# Side-chain swaps in a minibinder against integration host factor subunit beta

The target was the beta subunit of integration host factor, a bacterial protein that bends DNA.

Target sequence: MPPRRLKRRQRPLRARRSDMAKPQVVSTDMIIRIAELTGLHQYEVRLVLVSMIQCMMNDLALGKTVHFLSLGKFWLKHVPARKGFNPYRRIPANYPEGFVPKFTWGRRAYEFIRSETRKHLLGQPAPTAR

Starting design, an 85-residue helical minibinder: DHYSLERGKRAILGVLVVLYVGMSFEETAQKFLKEEIKVVHESKSKKEMADKLLKLIEEMKKQVPDELKEGVEILRQTVEMVKNS

Structure prediction before any mutation:
């Protein structure tokens, strides 16, 4: 009998030529850069990051707020049950009570992104390297 | 021994990965994290590594914003565990 763990081959990268028409950073790129910086093997970096994400997702699923250092916080917004209208079907709709995951940037991270995007995306020159 | 040093290095580097993802946009934090990574790679014993890292961590705590100090304390605790293992 074939092994049950042979489900599928490695997925194709999202970095197909047409998919790369817009600037994007995929997980593999970040893993490579972090591995180079830390000297860890790529598989070690991947394991740490996947485990971190799994812990964060599990904590959110239990209703906890997750603070991720100075980057920001992940939290749940309670949304009460409500009645609405489906405009395409022209019938009443009921939207059940639920929780919507939200992210709020930390102030320093927010300000960093704004400052750097003004520099890099609005054509301000990088400081002259000597 | 050798295996004990290598396990200690991997544990500390794992924490440093998370800290880098979450705080390296802060210039001061990035500087310290890079220096701490270098100490891990260059050290030849757990004692040497722990002593050097604890000095850097003490200075890092003084210079980073308050919201980062909890993460730096987690790093300090990890280093202490490695030192005492």
């Amino acid at each position: 009998m074939p092994p049950r763990r042979l489900k599928r081959r490695q997925r194709p990268l999202r970095a197909r030529r047409s998919d790369m028409a817009k600037p994007q950073v995929v997980s593999t790129d970040m893993i490579i850069r972090i591995a180079e910086l830390t000297g860890l093997h790529q598989y070690e970096v991947r394991l740490v990051l996947v485990s971190m994400i799994q812990c964060m997702m599990n904590d959110l699923a239990l209703g906890k707020t997750v603070h991720f250092l100075s980057l920001g916080k992940f939290w749940l917004k309670h949304v009460p049950a409500r009645k609405g209208f489906n405009p395409y079907r022209r019938i009443p709709a009921n939207y059940p009570e639920g929780f919507v995951p939200k992210f709020t940037w930390g102030r320093r991270a927010y300000e960093f992104i704004r400052s750097e995007t003004r520099k890099h995306l609005l054509g301000q020159p990088a400081p002259t390297a000597r | 021994d050798h295996y004990s040093l290598e396990r200690g290095k991997r544990a500390i580097l794992g924490v440093l990965v998370v800290l880098y993802v979450g705080m390296s946009f802060e210039e001061t934090a990035q500087k310290f994290l890079k220096e701490e990574i270098k100490v891990v790679h260059e050290s030849k014993s757990k004692k040497e590594m722990a002593d050097k890292l604890l000095k850097l961590i003490e200075e890092m705590k003084k210079q980073v914003p308050d919201e980062l100090k909890e993460g730096v304390e987690i790093l300090r605790q990890t280093v202490e565990m490695v030192k005492n293992s």

The target's site included a largely hydrophobic helical surface (Ile34, Leu37, Thr38, Val48, Leu49 and Met52), with Leu40 in a connecting loop and acidic Glu44 nearby. It continued across Phe68, Leu69, Ser70 and Leu71 to a helix bearing Arg108, Ala109 and Phe112. All structures and binding outcomes here were computed, and none was measured.

## Step 1: Y20T/E67Q

Y20T/E67Q was predicted to bind worse than the starting design. The binder's Tyr20, in helix 1, had packed against target Leu37, which the shorter threonine hardly reached. In binder helix 4, neutral Gln67 gave up the salt bridge from Glu67 to target Arg108. Either loss could have outweighed the new packing that appeared elsewhere along helix 1.

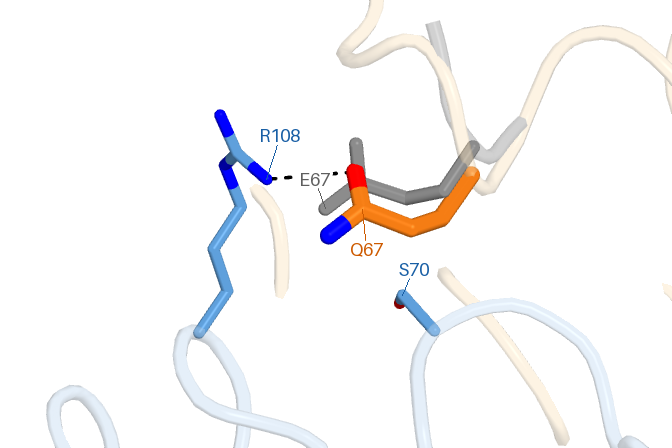
E67Q is shown with target Ser70 and Arg108; in the close-ups, old side chains are gray, new ones orange and target residues blue. Dashes in these pictures mark polar contacts in a single prediction; the discussion ignores those that don't recur across predictions.

## Step 2: L13K/P65L/E67Q

L13K/P65L/E67Q ranked far lower than the starting design, and no reliable complex emerged. Binder Leu13, in helix 1, had rested on target Leu40, while loop residue Pro65 and helix 4's Glu67 had engaged target Arg108. Placing a charge against leucine, loosening the loop and removing the salt bridge were all plausible costs.

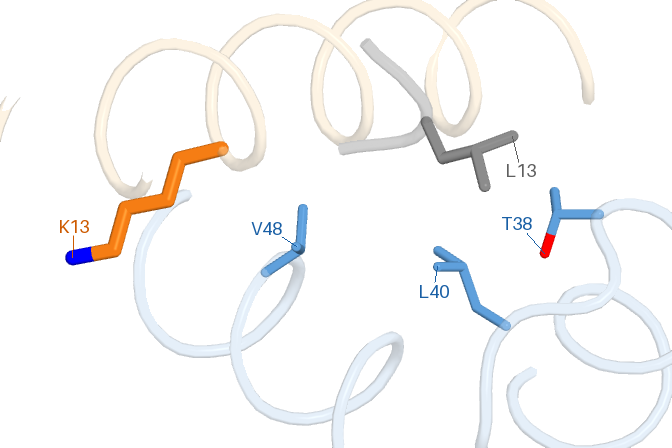
L13K is overlaid on the earlier pose, with target Thr38, Leu40 and Val48.

## Step 3: V18E/E26V

With V18E/E26V, the modelled interaction got much weaker, and the binder's placement became uncertain. Its Val18, in helix 1, had packed against target Met52 and Phe68, a nonpolar setting poorly suited to a carboxylate. Conversely, valine at binder loop position 26 could not replace the glutamate's salt bridge to target Arg108.

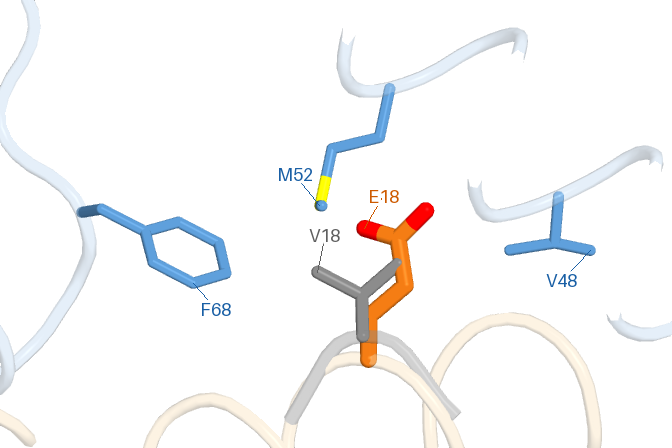
V18E is superimposed on the earlier pose, with target Val48, Met52 and Phe68.

## Step 4: F25Q/I37V

F25Q/I37V scored below the starting design. The binder's loop residue Phe25 had spread across target Ser70, Arg108, Ala109 and Phe112, whereas glutamine kept only Phe112. In binder helix 2, shortening Ile37 to valine preserved packing on target Thr38 but lost Leu37. Binder Leu19 also left target Leu69, so reduced nonpolar coverage was a likely explanation.

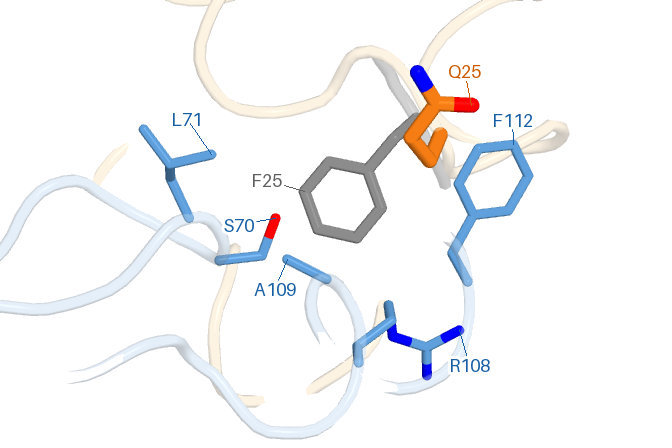
F25Q is shown with target Ser70, Leu71, Arg108, Ala109 and Phe112.

## Step 5: L19I/V21Y

L19I/V21Y was predicted to be harmful. In binder helix 1, Leu19 had touched target Leu69 and Val21 had touched target Phe68. Tyrosine may have been too bulky, or isoleucine's branching may have fitted poorly, but the variant had no dependable pose to inspect.

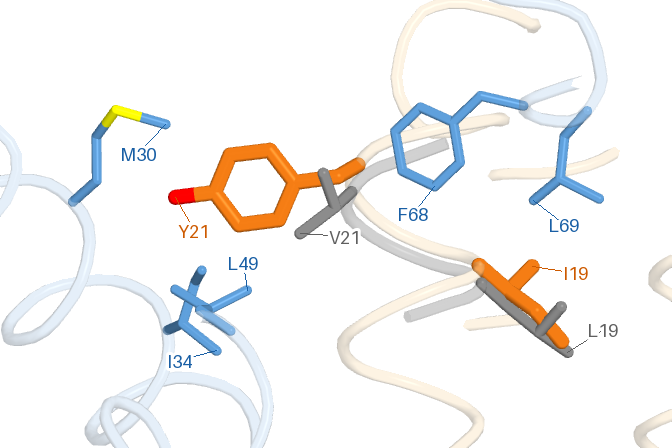
V21Y and L19I are shown with target Met30, Ile34, Leu49, Phe68 and Leu69.

## Step 6: G22Q/E26D

G22Q/E26D ranked lower than the starting design and could not be placed with confidence. Binder Gly22, at the end of helix 1, had made a backbone hydrogen bond to target Ser70, a close approach that a side chain might obstruct. Aspartate at binder position 26 kept the negative charge that had paired with target Arg108, with a shorter reach.

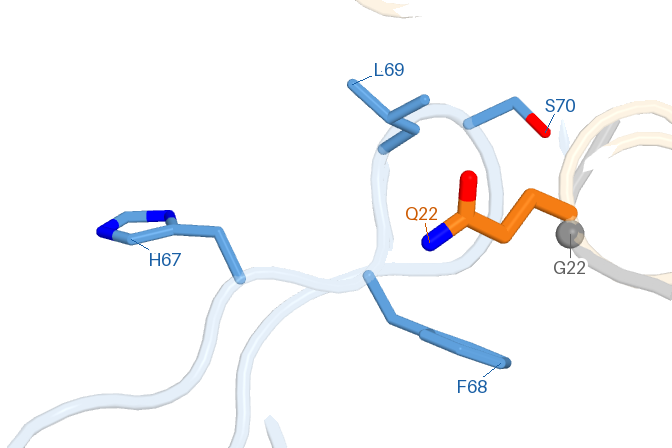
G22Q is shown with target His67, Phe68, Leu69 and Ser70.

## Step 7: L13V/K34L

The modelled interaction got weaker with L13V/K34L. Binder Leu13 had packed on target Leu40, and Lys34, in binder helix 2, on target Leu37. Valine shortens the reach and is less favorable in a helix, while leucine replaces a long, flexible chain with a branched one. The pose was too uncertain to show what either did.

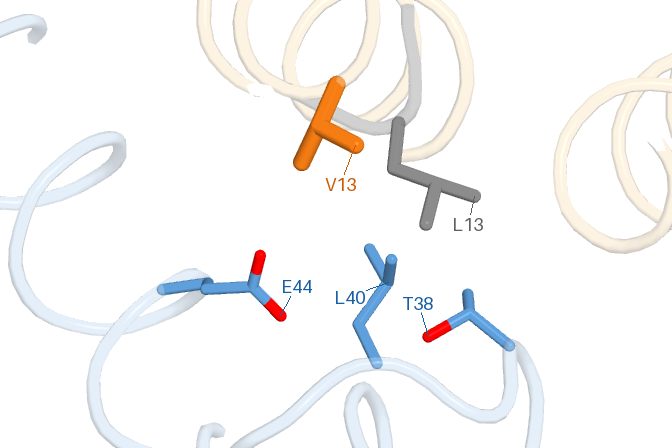
L13V is shown with target Thr38, Leu40 and Glu44.

## Step 8: L13I/V18I

L13I/V18I was predicted to bind worse than the starting design. In binder helix 1, Ile13 kept target Leu40 and added Thr38, while Ile18 kept target Met52 but traded Phe68 for Val48. Both positions stayed hydrophobic, which suggested that exact shape mattered, perhaps through the lost contact with the aromatic ring.

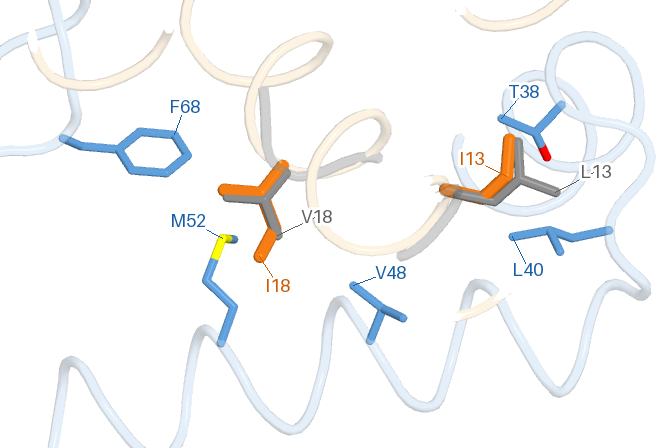
V18I and L13I are shown with target Thr38, Leu40, Val48, Met52 and Phe68.

## Step 9: R10K/Y20Q

R10K/Y20Q scored far below the starting design, with no trustworthy arrangement of the chains. In binder helix 1, Arg10 had formed a salt bridge with target Glu44, and Tyr20 had covered target Leu37. Lysine retains the charge but lacks arginine's broad hydrogen-bonding group, and glutamine lacks the ring. Either difference could have mattered.

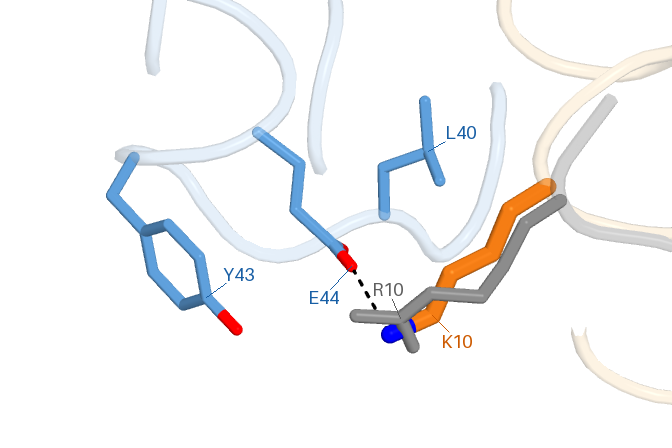
R10K is shown with target Leu40, Tyr43 and Glu44.

## Step 10: G14K/E26D/E67D

G14K/E26D/E67D was predicted to bind better and became the running best. In binder helix 1, Gly14 had only grazed target Val48; lysine packed against it, while binder Val17 lost that contact. Binder Asp26 and Asp67 both kept salt bridges to target Arg108, and Asp67 also packed on target Ser70.

Filling the space at position 14 and steadying the helix may have helped, though no swap was isolated. E26D's presence here pointed toward G22Q as the likelier problem in step 6.

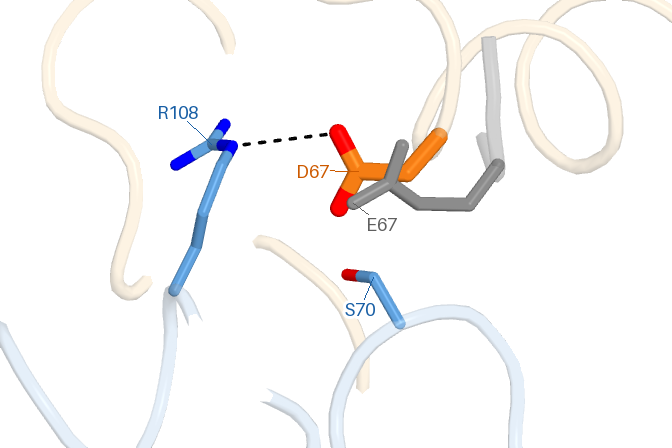
E67D is shown with target Ser70 and Arg108.

## Step 11: S24G/A29V

S24G/A29V ranked higher than the step 10 design and was carried forward. Neither binder position 24, in the loop, nor 29, in helix 2, touched the target consistently before or after.

Elsewhere, binder Gly22 gained a hydrogen bond between its backbone and that of target Leu71. Binder Tyr20 reached target Ile34, and binder Leu68 packed on target Arg108. Binder Leu19 lost target Leu69, and Asp26 lost its salt bridge. The benefit was probably indirect, perhaps from a resettled loop.

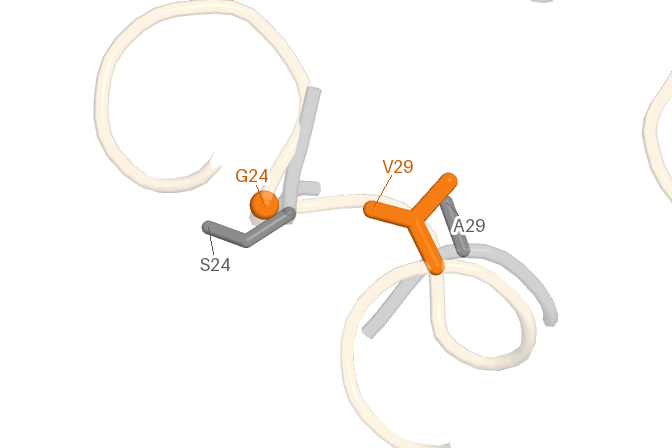
S24G and A29V are shown, with no target residue near enough to draw.

## Step 12: R7I/K61R

R7I/K61R was predicted to be harmless, ranking about level with the running best, and was not kept. Binder positions 7, in helix 1, and 61, in helix 3, made no lasting target contact with either set of side chains, consistent with the lack of effect.

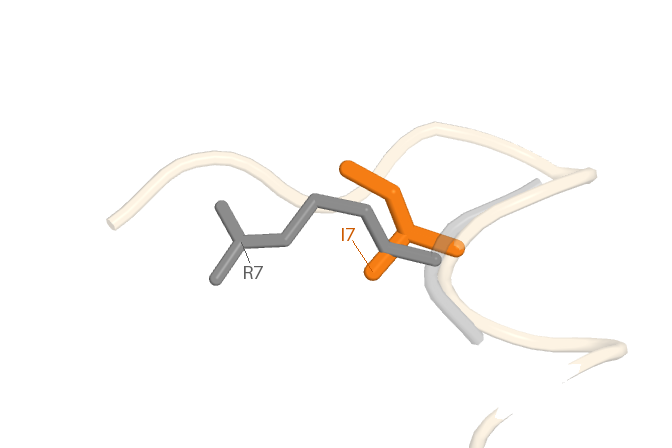
R7I is shown, with no target residue within drawing range.

## Step 13: Y20T/V21A

Y20T/V21A was predicted to bind far worse than the running best, and its docking was unresolved. Binder Tyr20 had covered target Ile34 and Leu37, and binder Val21 had met target Phe68. Shrinking both neighbors probably left too little of helix 1 against this hydrophobic surface.

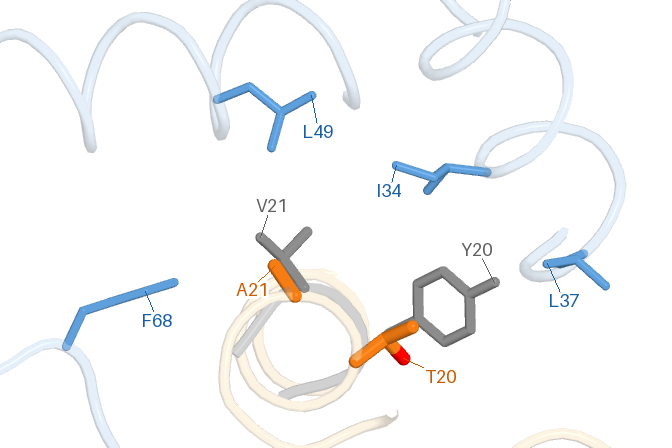
V21A and Y20T are shown with target Ile34, Leu37, Leu49 and Phe68.

## Step 14: R10Y/K14W

R10Y/K14W ranked far lower than the running best. Binder Tyr10 packed on target Leu40 and Glu44, but offered Glu44 a hydrogen bond in place of the salt bridge. Binder Trp14 kept target Val48 and added Leu47. The extra packing did not explain the drop; removing both positive charges near target Glu44 might have.

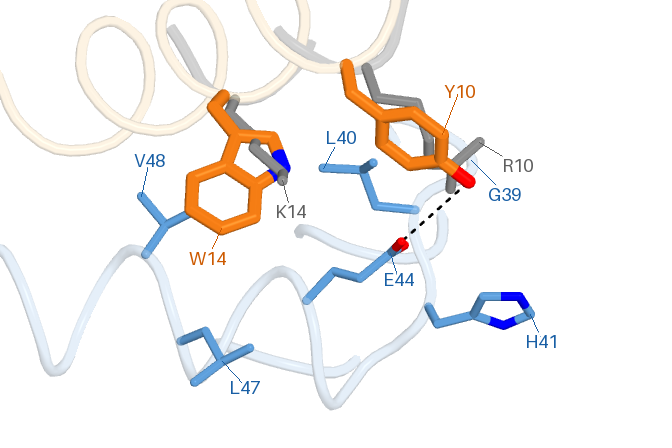
R10Y and K14W are shown with target Gly39, Leu40, His41, Glu44, Leu47 and Val48.

## Step 15: K14M/M23L

K14M/M23L scored below the running best. Binder Met14 kept target Val48 and also packed on Glu44, though without lysine's charge. In the binder loop, Met23 had by then only brushed target Ser70, whereas leucine packed on Leu69 and Ser70. Binder Gly22 lost its hydrogen bond to target Ser70, and binder Asp67 gained one. The lost charge or a disturbed loop could have been responsible.

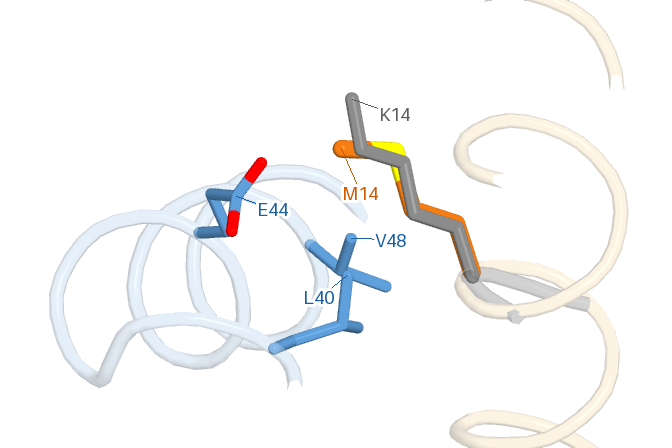
K14M is shown with target Leu40, Glu44 and Val48.

## Step 16: K61R/L68N

With K61R/L68N, the modelled interaction got stronger, and both swaps were kept. In binder helix 4, Leu68 had packed on target Arg108; asparagine instead hydrogen-bonded to target Ser70. Binder Asp26 recovered its salt bridge to target Arg108, and binder Val17 and Asp67 regained target Val48 and Ser70, respectively.

Binder Arg61 still made no steady contact and had been part of the neutral pair in step 12. L68N therefore seemed the likelier contributor, although it was never tried alone.

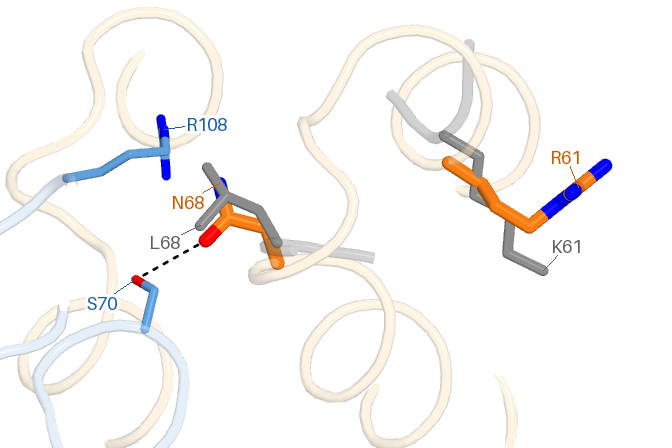
L68N and K61R are shown with target Ser70 and Arg108.

## What the predictions favor

The overall best was the step 16 design, carrying G14K/S24G/E26D/A29V/K61R/E67D/L68N. It ranked far higher than the start, with a confidently predicted interface.

Final sequence: DHYSLERGKRAILKVLVVLYVGMGFDETVQKFLKEEIKVVHESKSKKEMADKLLKLIEEMRKQVPDDNKEGVEILRQTVEMVKNS

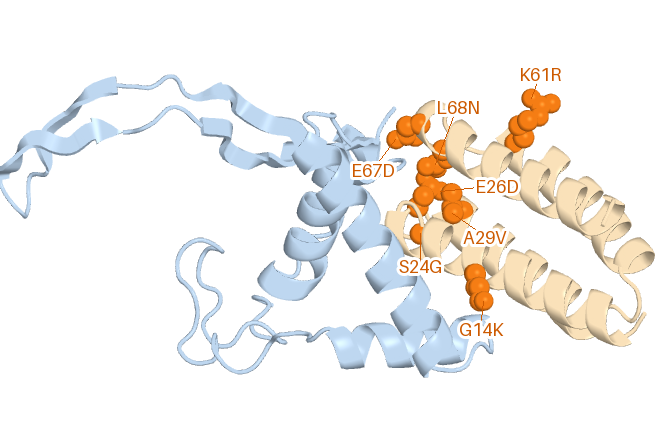
The final complex is shown with the target pale blue, the binder pale orange and side chains differing from the start as orange spheres.

Because swaps came in groups, preferences at single positions remained inferences. The predictions favored a closely fitted hydrophobic face on binder helix 1: Leu13 on target Leu40, Val17 on Ile34 and Val48, Val18 on Met52 and Phe68, Tyr20 on Ile34 and Leu37, and Val21 on Phe68. Binder Lys34 and Ile37 added cover over target Leu37, and binder His41 hydrogen-bonded to the backbone of target Thr38. In the binder loop, aromatic Phe25 spanned target Ser70, Arg108, Ala109 and Phe112.

Around this core, the models favored complementary polar groups. Binder Arg10 paired with target Glu44, with Lys14 nearby on target Val48, while binder Asp26 and Asp67 paired with target Arg108. Binder Gly22 brought its backbone close to target Ser70 and Leu71, and binder Asn68 offered Ser70 a small polar partner.

The predictions argued against putting charges at binder positions 13 or 18, replacing the rings at 20 or 25, enlarging Gly22, or removing the charges facing target Glu44 and Arg108. Extra hydrophobic contact alone did not ensure a higher rank; the models favored side chains matched to the site in both shape and charge.